Client: How does a binder grip a mostly helical site where lysines, amides and a glutamate sit among aromatic rings? The target is a LexA family protein from Variovorax, and the binder is an 89-residue minibinder.

Target sequence: MTTKLTAKQTAVLNFMQQFEAENDNMPTMPVIARHFGYASTNAANDHVQALVRAGRLERLQGQVGFRFTREATA

Starting binder: SSEEEEAESDLRDLLTPSLSAAKLNKIAGAKTEEEILALSDKEEKPAIRHLVEIFKLFREEGPKAVEKIQDLATEFNKLVLAARAAAKQ

Co-folded model of the target and the binder:
């Protein structure tokens, strides 16, 4: 069973993939919020947490940040 | 309506990783594949059929098309990204 993402969650994931490929870094919450016009980083963080729960991102061990799961690169 | 505005926002959010807002506005006004192709740059052309289908679905089905468009937009963004990476080589 695959977890279905919302359109907003899909958009954030796609942006993160594009950003990482172009910059060799994952975007920060402020970068995500600025791109989508969110008033605060809370909305960006909520979407990123939803992507973690959906298995598309995982937290980095022992540091701040996220990486794509193997499933997200397929 | 509020549903239509949300769907338009979703469409823009799904495509703006690859397309500028200005280009997206121009493409939204195009009615044929030829018009969309003329507005597309070299890195977008390999994915033009995805873009044509996305706008066709949105025009025909409105907010109901968003789930189908998500998958097409993901593939569109991947193809444009790959073409841009190849152009840097």
């Amino acid at each position: 069973m695959t977890t279905k993402l919302t359109a907003k969650q899909t958009a954030v994931l796609n942006f993160m993939q594009q950003f990482e490929a172009e910059n060799d870094n994952m975007p920060t919450m402020p970068v995500i919020a600025r791109h989508f016009g969110y008033a605060s980083t809370n909305a960006a963080n909520d979407h990123v947490q939803a992507l973690v729960r959906a298995g598309r991102l995982e937290r980095l061990q022992g540091q701040v940040g996220f990486r794509f799961t193997r499933e997200a690169t397929a | 309506s509020s549903e239509e505005e949300e769907a338009e926002s979703d469409l823009r959010d799904l495509l703006t990783p690859s397309l500028s807002a200005a280009k997206l506005n121009k493409i939204a006004g195009a009615k044929t594949e030829e018009e969309i192709l003329a507005l597309s740059d070299k890195e977008e052309k390999p994915a033009i059929r995805h873009l044509v289908e996305i706008f066709k679905l949105f025009r025909e089905e409105g907010p109901k098309a968003v789930e189908k468009i998500q998958d097409l937009a993901t593939e569109f963004n991947k193809l444009v990204l790959a073409a841009r990476a190849a152009a840097k080589q």

Consultant: It has to cover nonpolar surface while giving partners to polar groups that lose their water. Every structure and binding verdict here comes from prediction, with nothing measured.

At the start, the binder's first helix pairs Asp10 and Asp13 with target Lys8 and rests Pro17 against target Asn14, Phe15 and Gln18. On its fourth helix, Gln70 hydrogen-bonds to the target's backbone and Thr10.

Client: What does the first round, with binder swaps P17F, S20W and T74Q, do?

Consultant: Predicted binding is far weaker. Originally, binder Pro17 lies against the target, Ser20 has no lasting contact, and Thr74 hydrogen-bonds to target Asn14. The variant cannot be placed reliably, so no single swap can be blamed. The starting design remains the parent sequence.

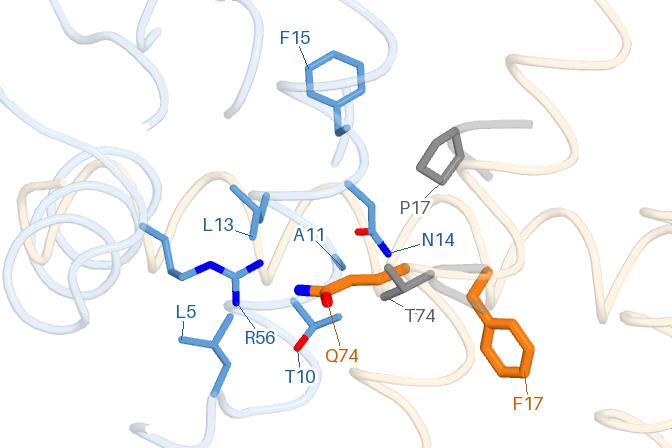
P17F and T74Q are overlaid on the earlier pose near target Thr10, Asn14 and Phe15, with old side chains gray, new ones orange and target residues blue. Here and below, any dashes link polar atoms that lie close in one sampled model; only those that persist from model to model count as bonds in the text.

Client: What about K78A?

Consultant: It comes out ahead in the prediction and enters the parent sequence. Neither lysine nor alanine at this fourth-helix position touches the target consistently, so the contacts don't explain the gain.

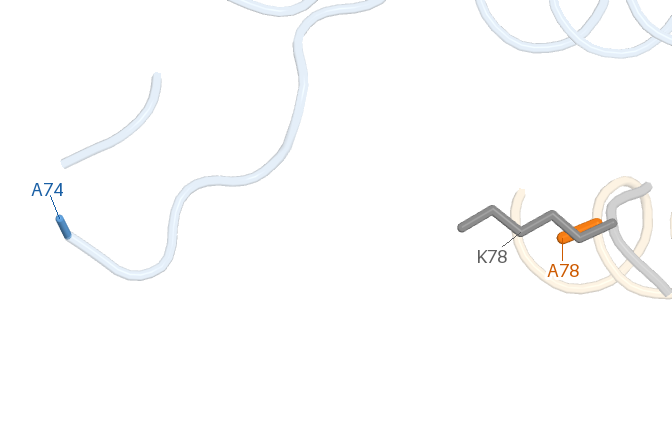
K78A is shown with target Ala74.

Client: How do D10L, L81F and R84A fare?

Consultant: They are strongly disfavored by the calculation, which finds no dependable arrangement. Leucine cannot keep binder Asp10's salt bridge to target Lys8. Phenylalanine adds bulk where binder Leu81 meets target Gln18 and Ala21, while binder Arg84 only grazes the target beforehand. The lost charge pair is a plausible cause, but it isn't isolated.

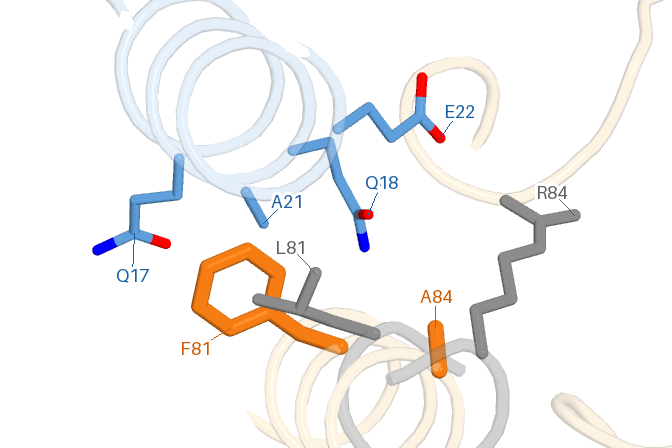
L81F and R84A appear with target Gln17, Gln18, Ala21 and Glu22.

Client: And S18A, K31V and D71E?

Consultant: The modelled interaction gets weaker. Alanine gives up binder Ser18's hydrogen bond to target Gln18, and binder Thr74 loses its bond to target Asn14. Binder position 31 stays out of contact. Glutamate keeps binder Asp71's charge yet loses its salt bridge to target Lys4, suggesting that length matters there.

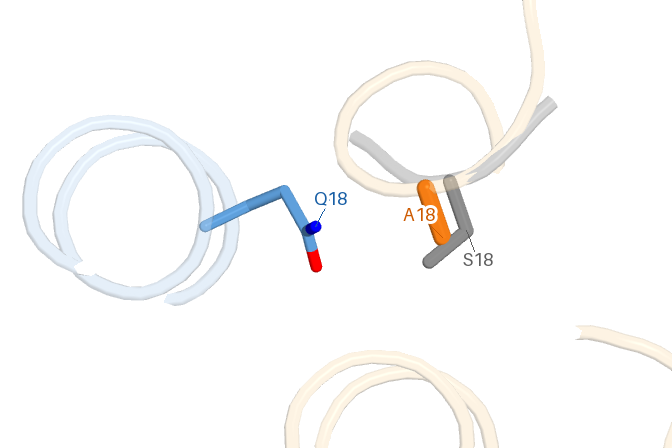
S18A is shown with target Gln18.

Client: What happens with D10H, L14S and N77S?

Consultant: Predicted binding is greatly reduced, and the binder's placement becomes uncertain. In the parent sequence, Asp10 pairs with target Lys8, Leu14 covers target Ala7, Thr10 and Ala11, and Asn77 meets target Asn14 and Gln18. Giving up charge and nonpolar surface together probably costs too much.

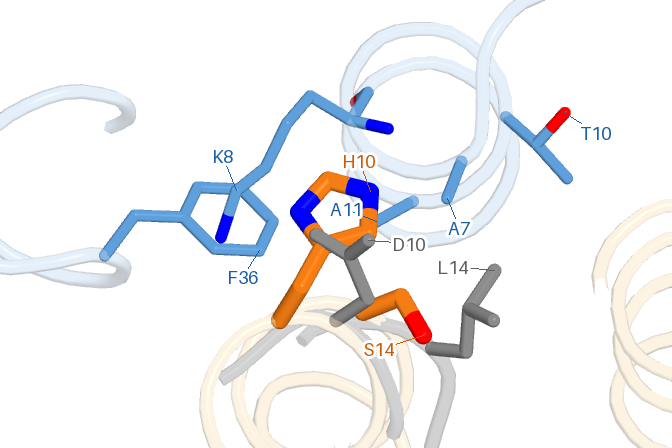
L14S and D10H are overlaid on the earlier pose near target Ala7, Lys8, Thr10 and Ala11.

Client: Where does the round with P17F, L39R and K45D land?

Consultant: Predicted binding is stronger, and all three swaps are carried forward. Binder Pro17 touches target Asn14 and Phe15, whereas Phe17 also reaches target Ala11 and Gln18. Binder Asp13 gains a hydrogen bond to target Tyr38, although binder Thr16, Ser18 and Thr74 lose theirs. The ring's broader coverage is the likeliest explanation, but the two loop swaps, which make no regular contact, could contribute indirectly.

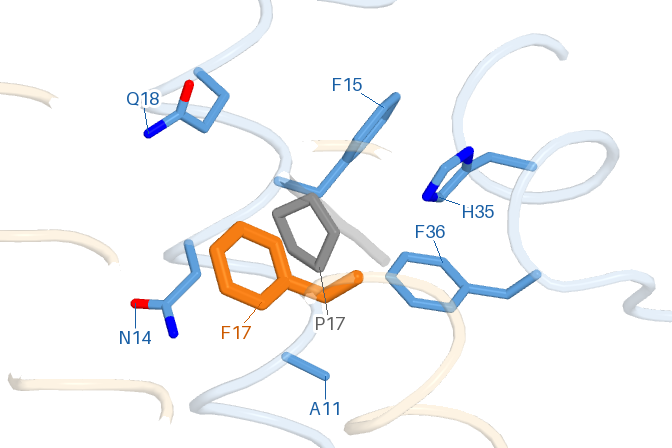
P17F appears with target Ala11, Asn14, Phe15 and Gln18.

Client: What does T74Q do alone?

Consultant: Predicted binding is essentially unchanged. Threonine and glutamine both merely brush target Thr10 and Asn14, so the extra reach seems to add nothing. The parent sequence keeps Thr74.

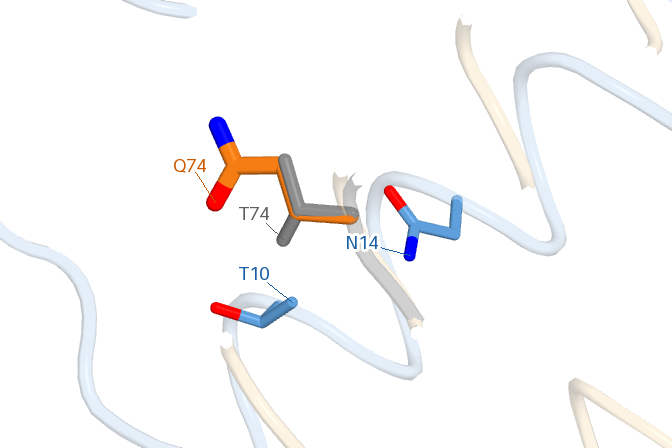
T74Q is shown with target Thr10 and Asn14.

Client: How about D13N, L14F and R84N?

Consultant: That variant comes out far behind in the prediction, with no trustworthy pose. Neutral asparagines cannot reproduce the salt bridges from binder Asp13 to target Lys8 and from binder Arg84 to target Glu22. Phenylalanine may also crowd the spot where binder Leu14 meets target Ala7 and Ala11.

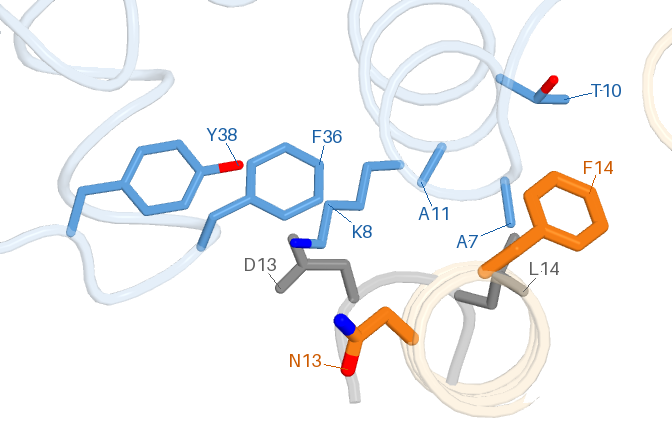
L14F and D13N appear with target Ala7, Lys8, Ala11, Phe36 and Tyr38.

Client: And E60A, Q70N and E75R?

Consultant: The modelled interaction gets much weaker, and no clear binding arrangement emerges. Of the replaced binder residues, only Gln70 engages the target steadily, hydrogen-bonding to its Thr10 and the backbone of its Leu5, Ala7 and Thr6. Shortening that side chain is the natural suspect, though the other swaps also shift the binder's charge.

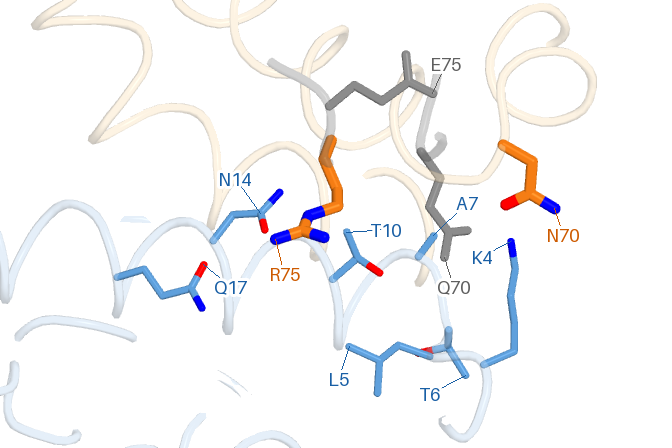
Q70N and E75R are overlaid on the earlier pose near target Leu5, Thr6, Ala7 and Thr10.

Client: What comes of L24Y, Q70Y and A73Y?

Consultant: Predicted binding is far weaker, with no reliable complex to inspect. Tyrosine replaces binder Gln70's bonding amide, and rings also arrive where binder Leu24 meets target Gln18 and Glu22 and where binder Ala73 skims target Asn14. Both lost hydrogen bonds and crowding could be involved.

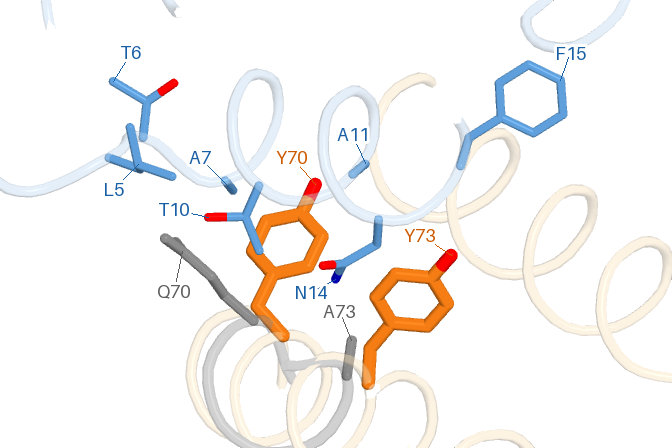
Q70Y and A73Y are shown with target Leu5, Ala7, Thr10 and Asn14.

Client: What about F17M, L81V and R84M?

Consultant: They are heavily disfavored by the calculation. Binder Met17 keeps most of the ring's neighbors, trading target Ala11 for Phe36, and binder Val81 still touches target Gln17. Binder Met84 loses arginine's salt bridge to target Glu22 and its bond to the backbone of target Ala21. Those losses, or replacing a rigid ring with a flexible chain, may outweigh a new salt bridge between binder Lys88 and target Asp24.

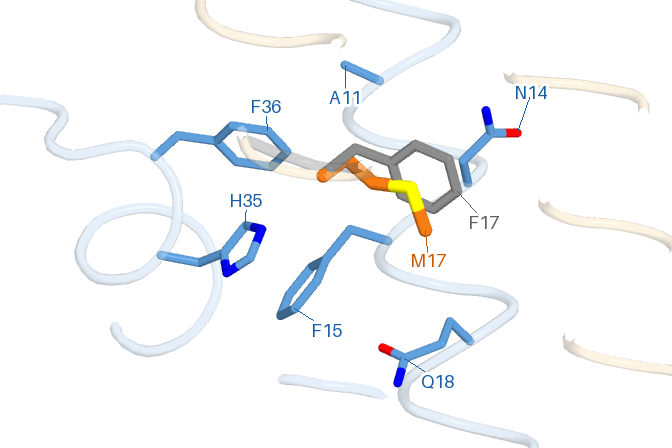
F17M appears with target Ala11, Asn14, Phe15, Gln18 and Phe36.

Client: How do S20L, L24T and V80N compare with the parent sequence?

Consultant: They come out well behind in the prediction. Binder Leu20 touches target His35 but lacks serine's hydrogen bond to it, and binder Thr24 keeps target Glu22 while losing Gln18. Binder position 80 stays marginal. Binder Gln70 also loses bonds to the backbone of target Thr6 and Ala7, suggesting a shift across the interface.

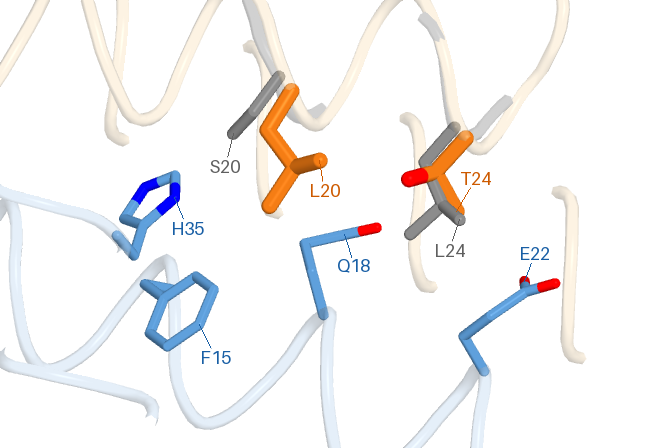
L24T and S20L are shown with target Phe15, Gln18, Glu22 and His35.

Client: What does Q70M do by itself?

Consultant: Predicted binding is reduced. Methionine still lies against target Ala7 and Thr10, but all of glutamine's hydrogen bonds disappear. This suggests that the amide contributes something beyond filling space.

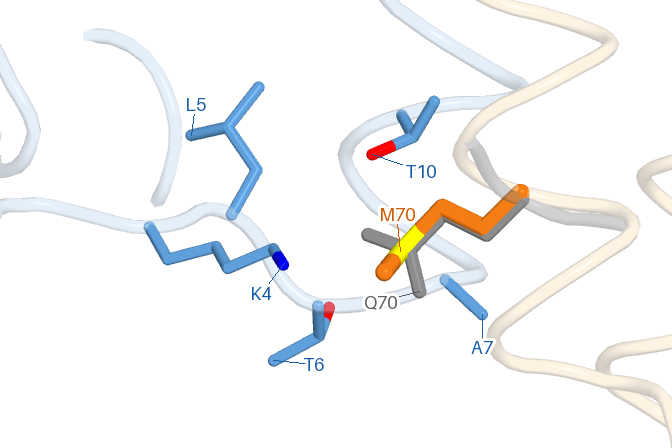
Q70M appears with target Leu5, Thr6, Ala7 and Thr10.

Client: And N25D, Q70H and L81F together?

Consultant: The modelled interaction gets far weaker, leaving the pose unresolved. In the parent sequence, Asn25 hydrogen-bonds to target Gln18 and Leu81 rests on target Gln17. Histidine can form hydrogen bonds, but its ring probably cannot position them as binder Gln70 does. The three effects can't be separated.

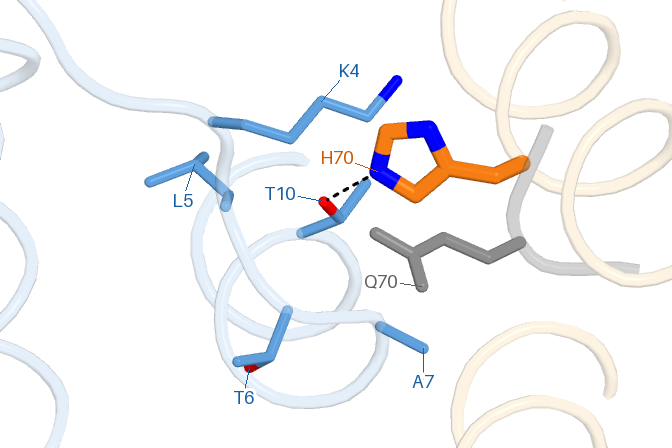
Q70H is shown with target Leu5, Thr6, Ala7 and Thr10.

Client: What about Q70N alone?

Consultant: Predicted binding is sharply reduced, and this swap alone suffices to make the pose unreliable. Asparagine offers the same amide on a chain one carbon shorter, presumably too short to bond with the target backbone as glutamine does. Methionine's milder penalty suggests that reach and fit matter alongside polarity.

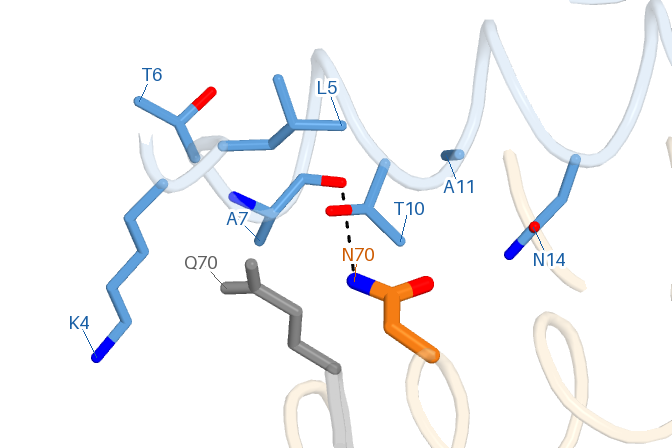
Q70N appears with target Leu5, Thr6, Ala7 and Thr10.

Client: How does the round with S20W, H50T and A73V go?

Consultant: It is favored by the calculation, and all three swaps join the parent sequence. Binder Ser20's hydrogen bond to target His35 gives way to tryptophan spread across target Phe15, Gln18, Phe19 and His35. Binder position 50 remains out of contact, and position 73 still only skims target Asn14. Covering the aromatic patch plausibly outweighs some lost packing at binder Leu14, Ala21 and Leu24, though tryptophan isn't tested alone.

The binder now carries Phe17 and Trp20, both part of the disfavored first round, whose other swap is neutral alone. A swap's effect apparently depends on its company.

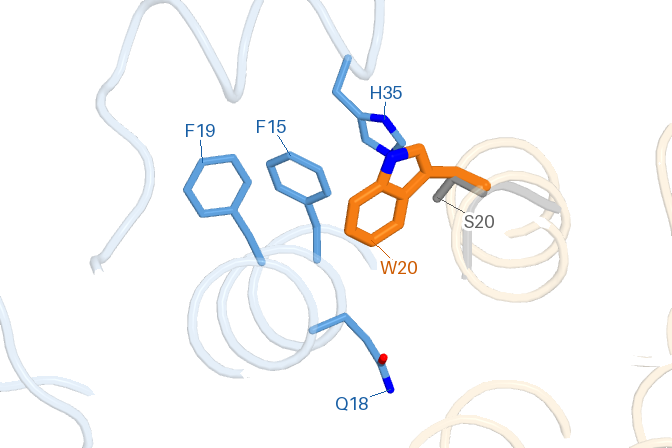
S20W is shown with target Phe15, Gln18, Phe19 and His35.

Client: What is the effect of R84K?

Consultant: It comes out about level in the prediction, so the binder keeps Arg84. Lysine preserves the salt bridge to target Glu22 and exchanges contact with target Ala21 for a hydrogen bond to target Gln18. Positive charge seems to be the useful shared feature.

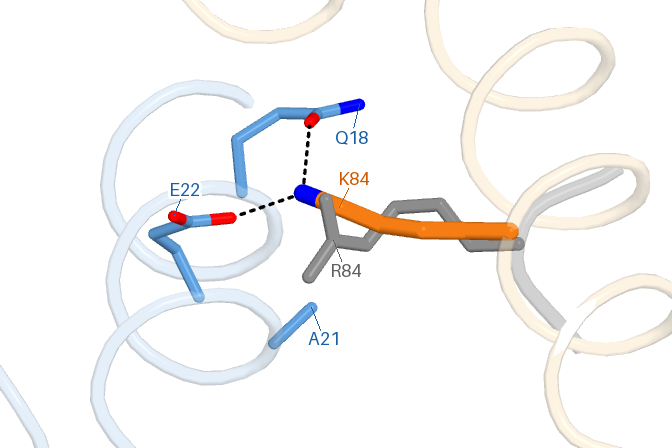
R84K appears with target Gln18, Ala21 and Glu22.

Client: And S9Q, D10W and L24N?

Consultant: Predicted binding is much weaker. Binder Gln9 loses serine's hydrogen bonds to target Lys8, and binder Trp10 leans on that lysine without aspartate's salt bridge. Binder Asn24 gains a hydrogen bond to target Glu22, but binder Trp20 loses target Phe19. Depriving the lysine of polar partners is a likely contributor.

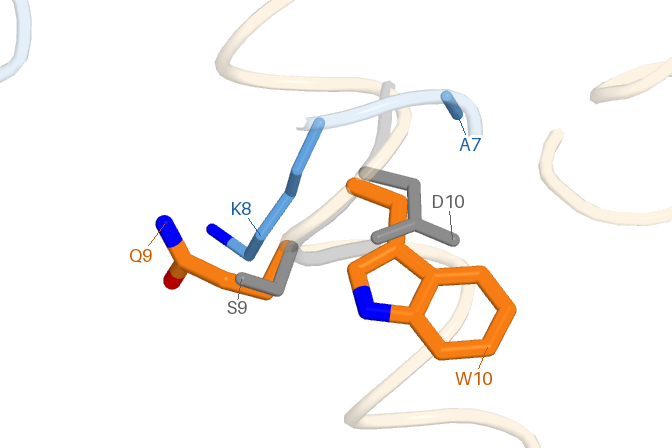
D10W and S9Q are shown with target Ala7 and Lys8.

Client: What happens with S9D, N25L and T74Q?

Consultant: They come out far behind in the prediction, without a credible pose. Leucine cannot keep binder Asn25's hydrogen bond to target Gln18, while binder Thr74 has little contact to lose. Aspartate might seem a suitable replacement for binder Ser9, which bonds to target Lys8, but this combination cannot show its individual effect.

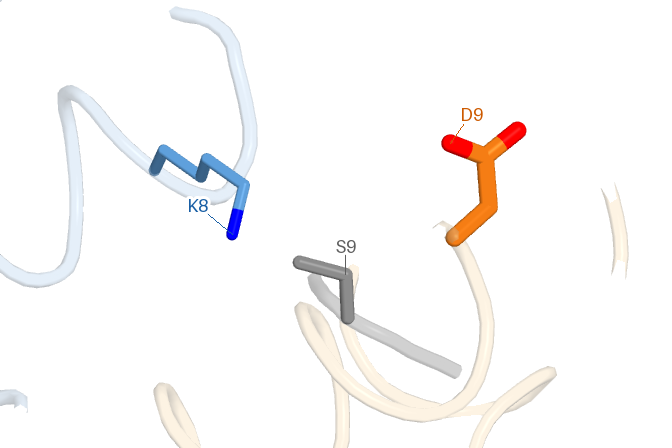
S9D is overlaid on the earlier pose beside target Lys8.

Client: Which design is best overall?

Consultant: The one carrying P17F, S20W, L39R, K45D, H50T, A73V and K78A. Its predicted binding is far stronger than the starting design's, and its interface is modelled with confidence.

Final binder: SSEEEEAESDLRDLLTFSLWAAKLNKIAGAKTEEEILARSDKEEDPAIRTLVEIFKLFREEGPKAVEKIQDLVTEFNALVLAARAAAKQ

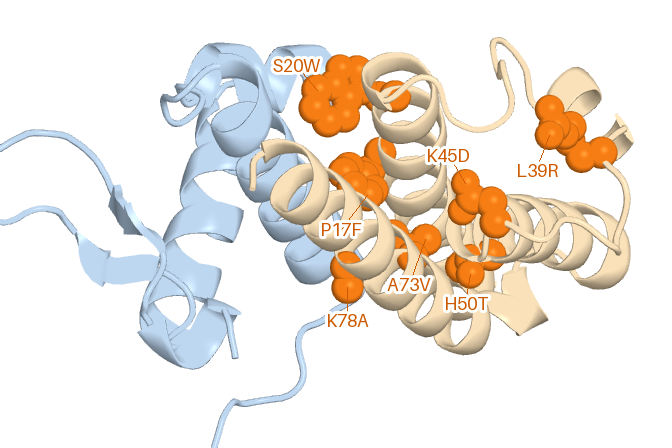
The whole final complex shows the target in pale blue and the binder in pale orange, with side chains that differ from the start as orange spheres.

Client: So what does this target want from a binder?

Consultant: The predictions favor an aromatic center with polar anchors around it. Binder Phe17 and Trp20 together cover target Phe15, Gln18, Phe19 and His35, though each arrives with other swaps. The clearest evidence concerns binder Gln70, whose amide reaches the target backbone from Leu5 to Ala7.

They also favor keeping binder Ser9, Asp10 and Asp13 around target Lys8, binder Asp71 opposite target Lys4, and arginine or lysine at binder position 84 opposite target Glu22. Binder Asn25 and Asn77 bond with the target's amides, while binder Leu14, Leu24 and Leu81 supply nonpolar contact.

The calculation disfavors every tested replacement of binder Gln70, as well as combinations that remove those salt bridges or turn those leucines into aromatic residues. Added rings appear to suit the target's aromatic patch, while its charges and exposed backbone seem to need polar partners of matching length.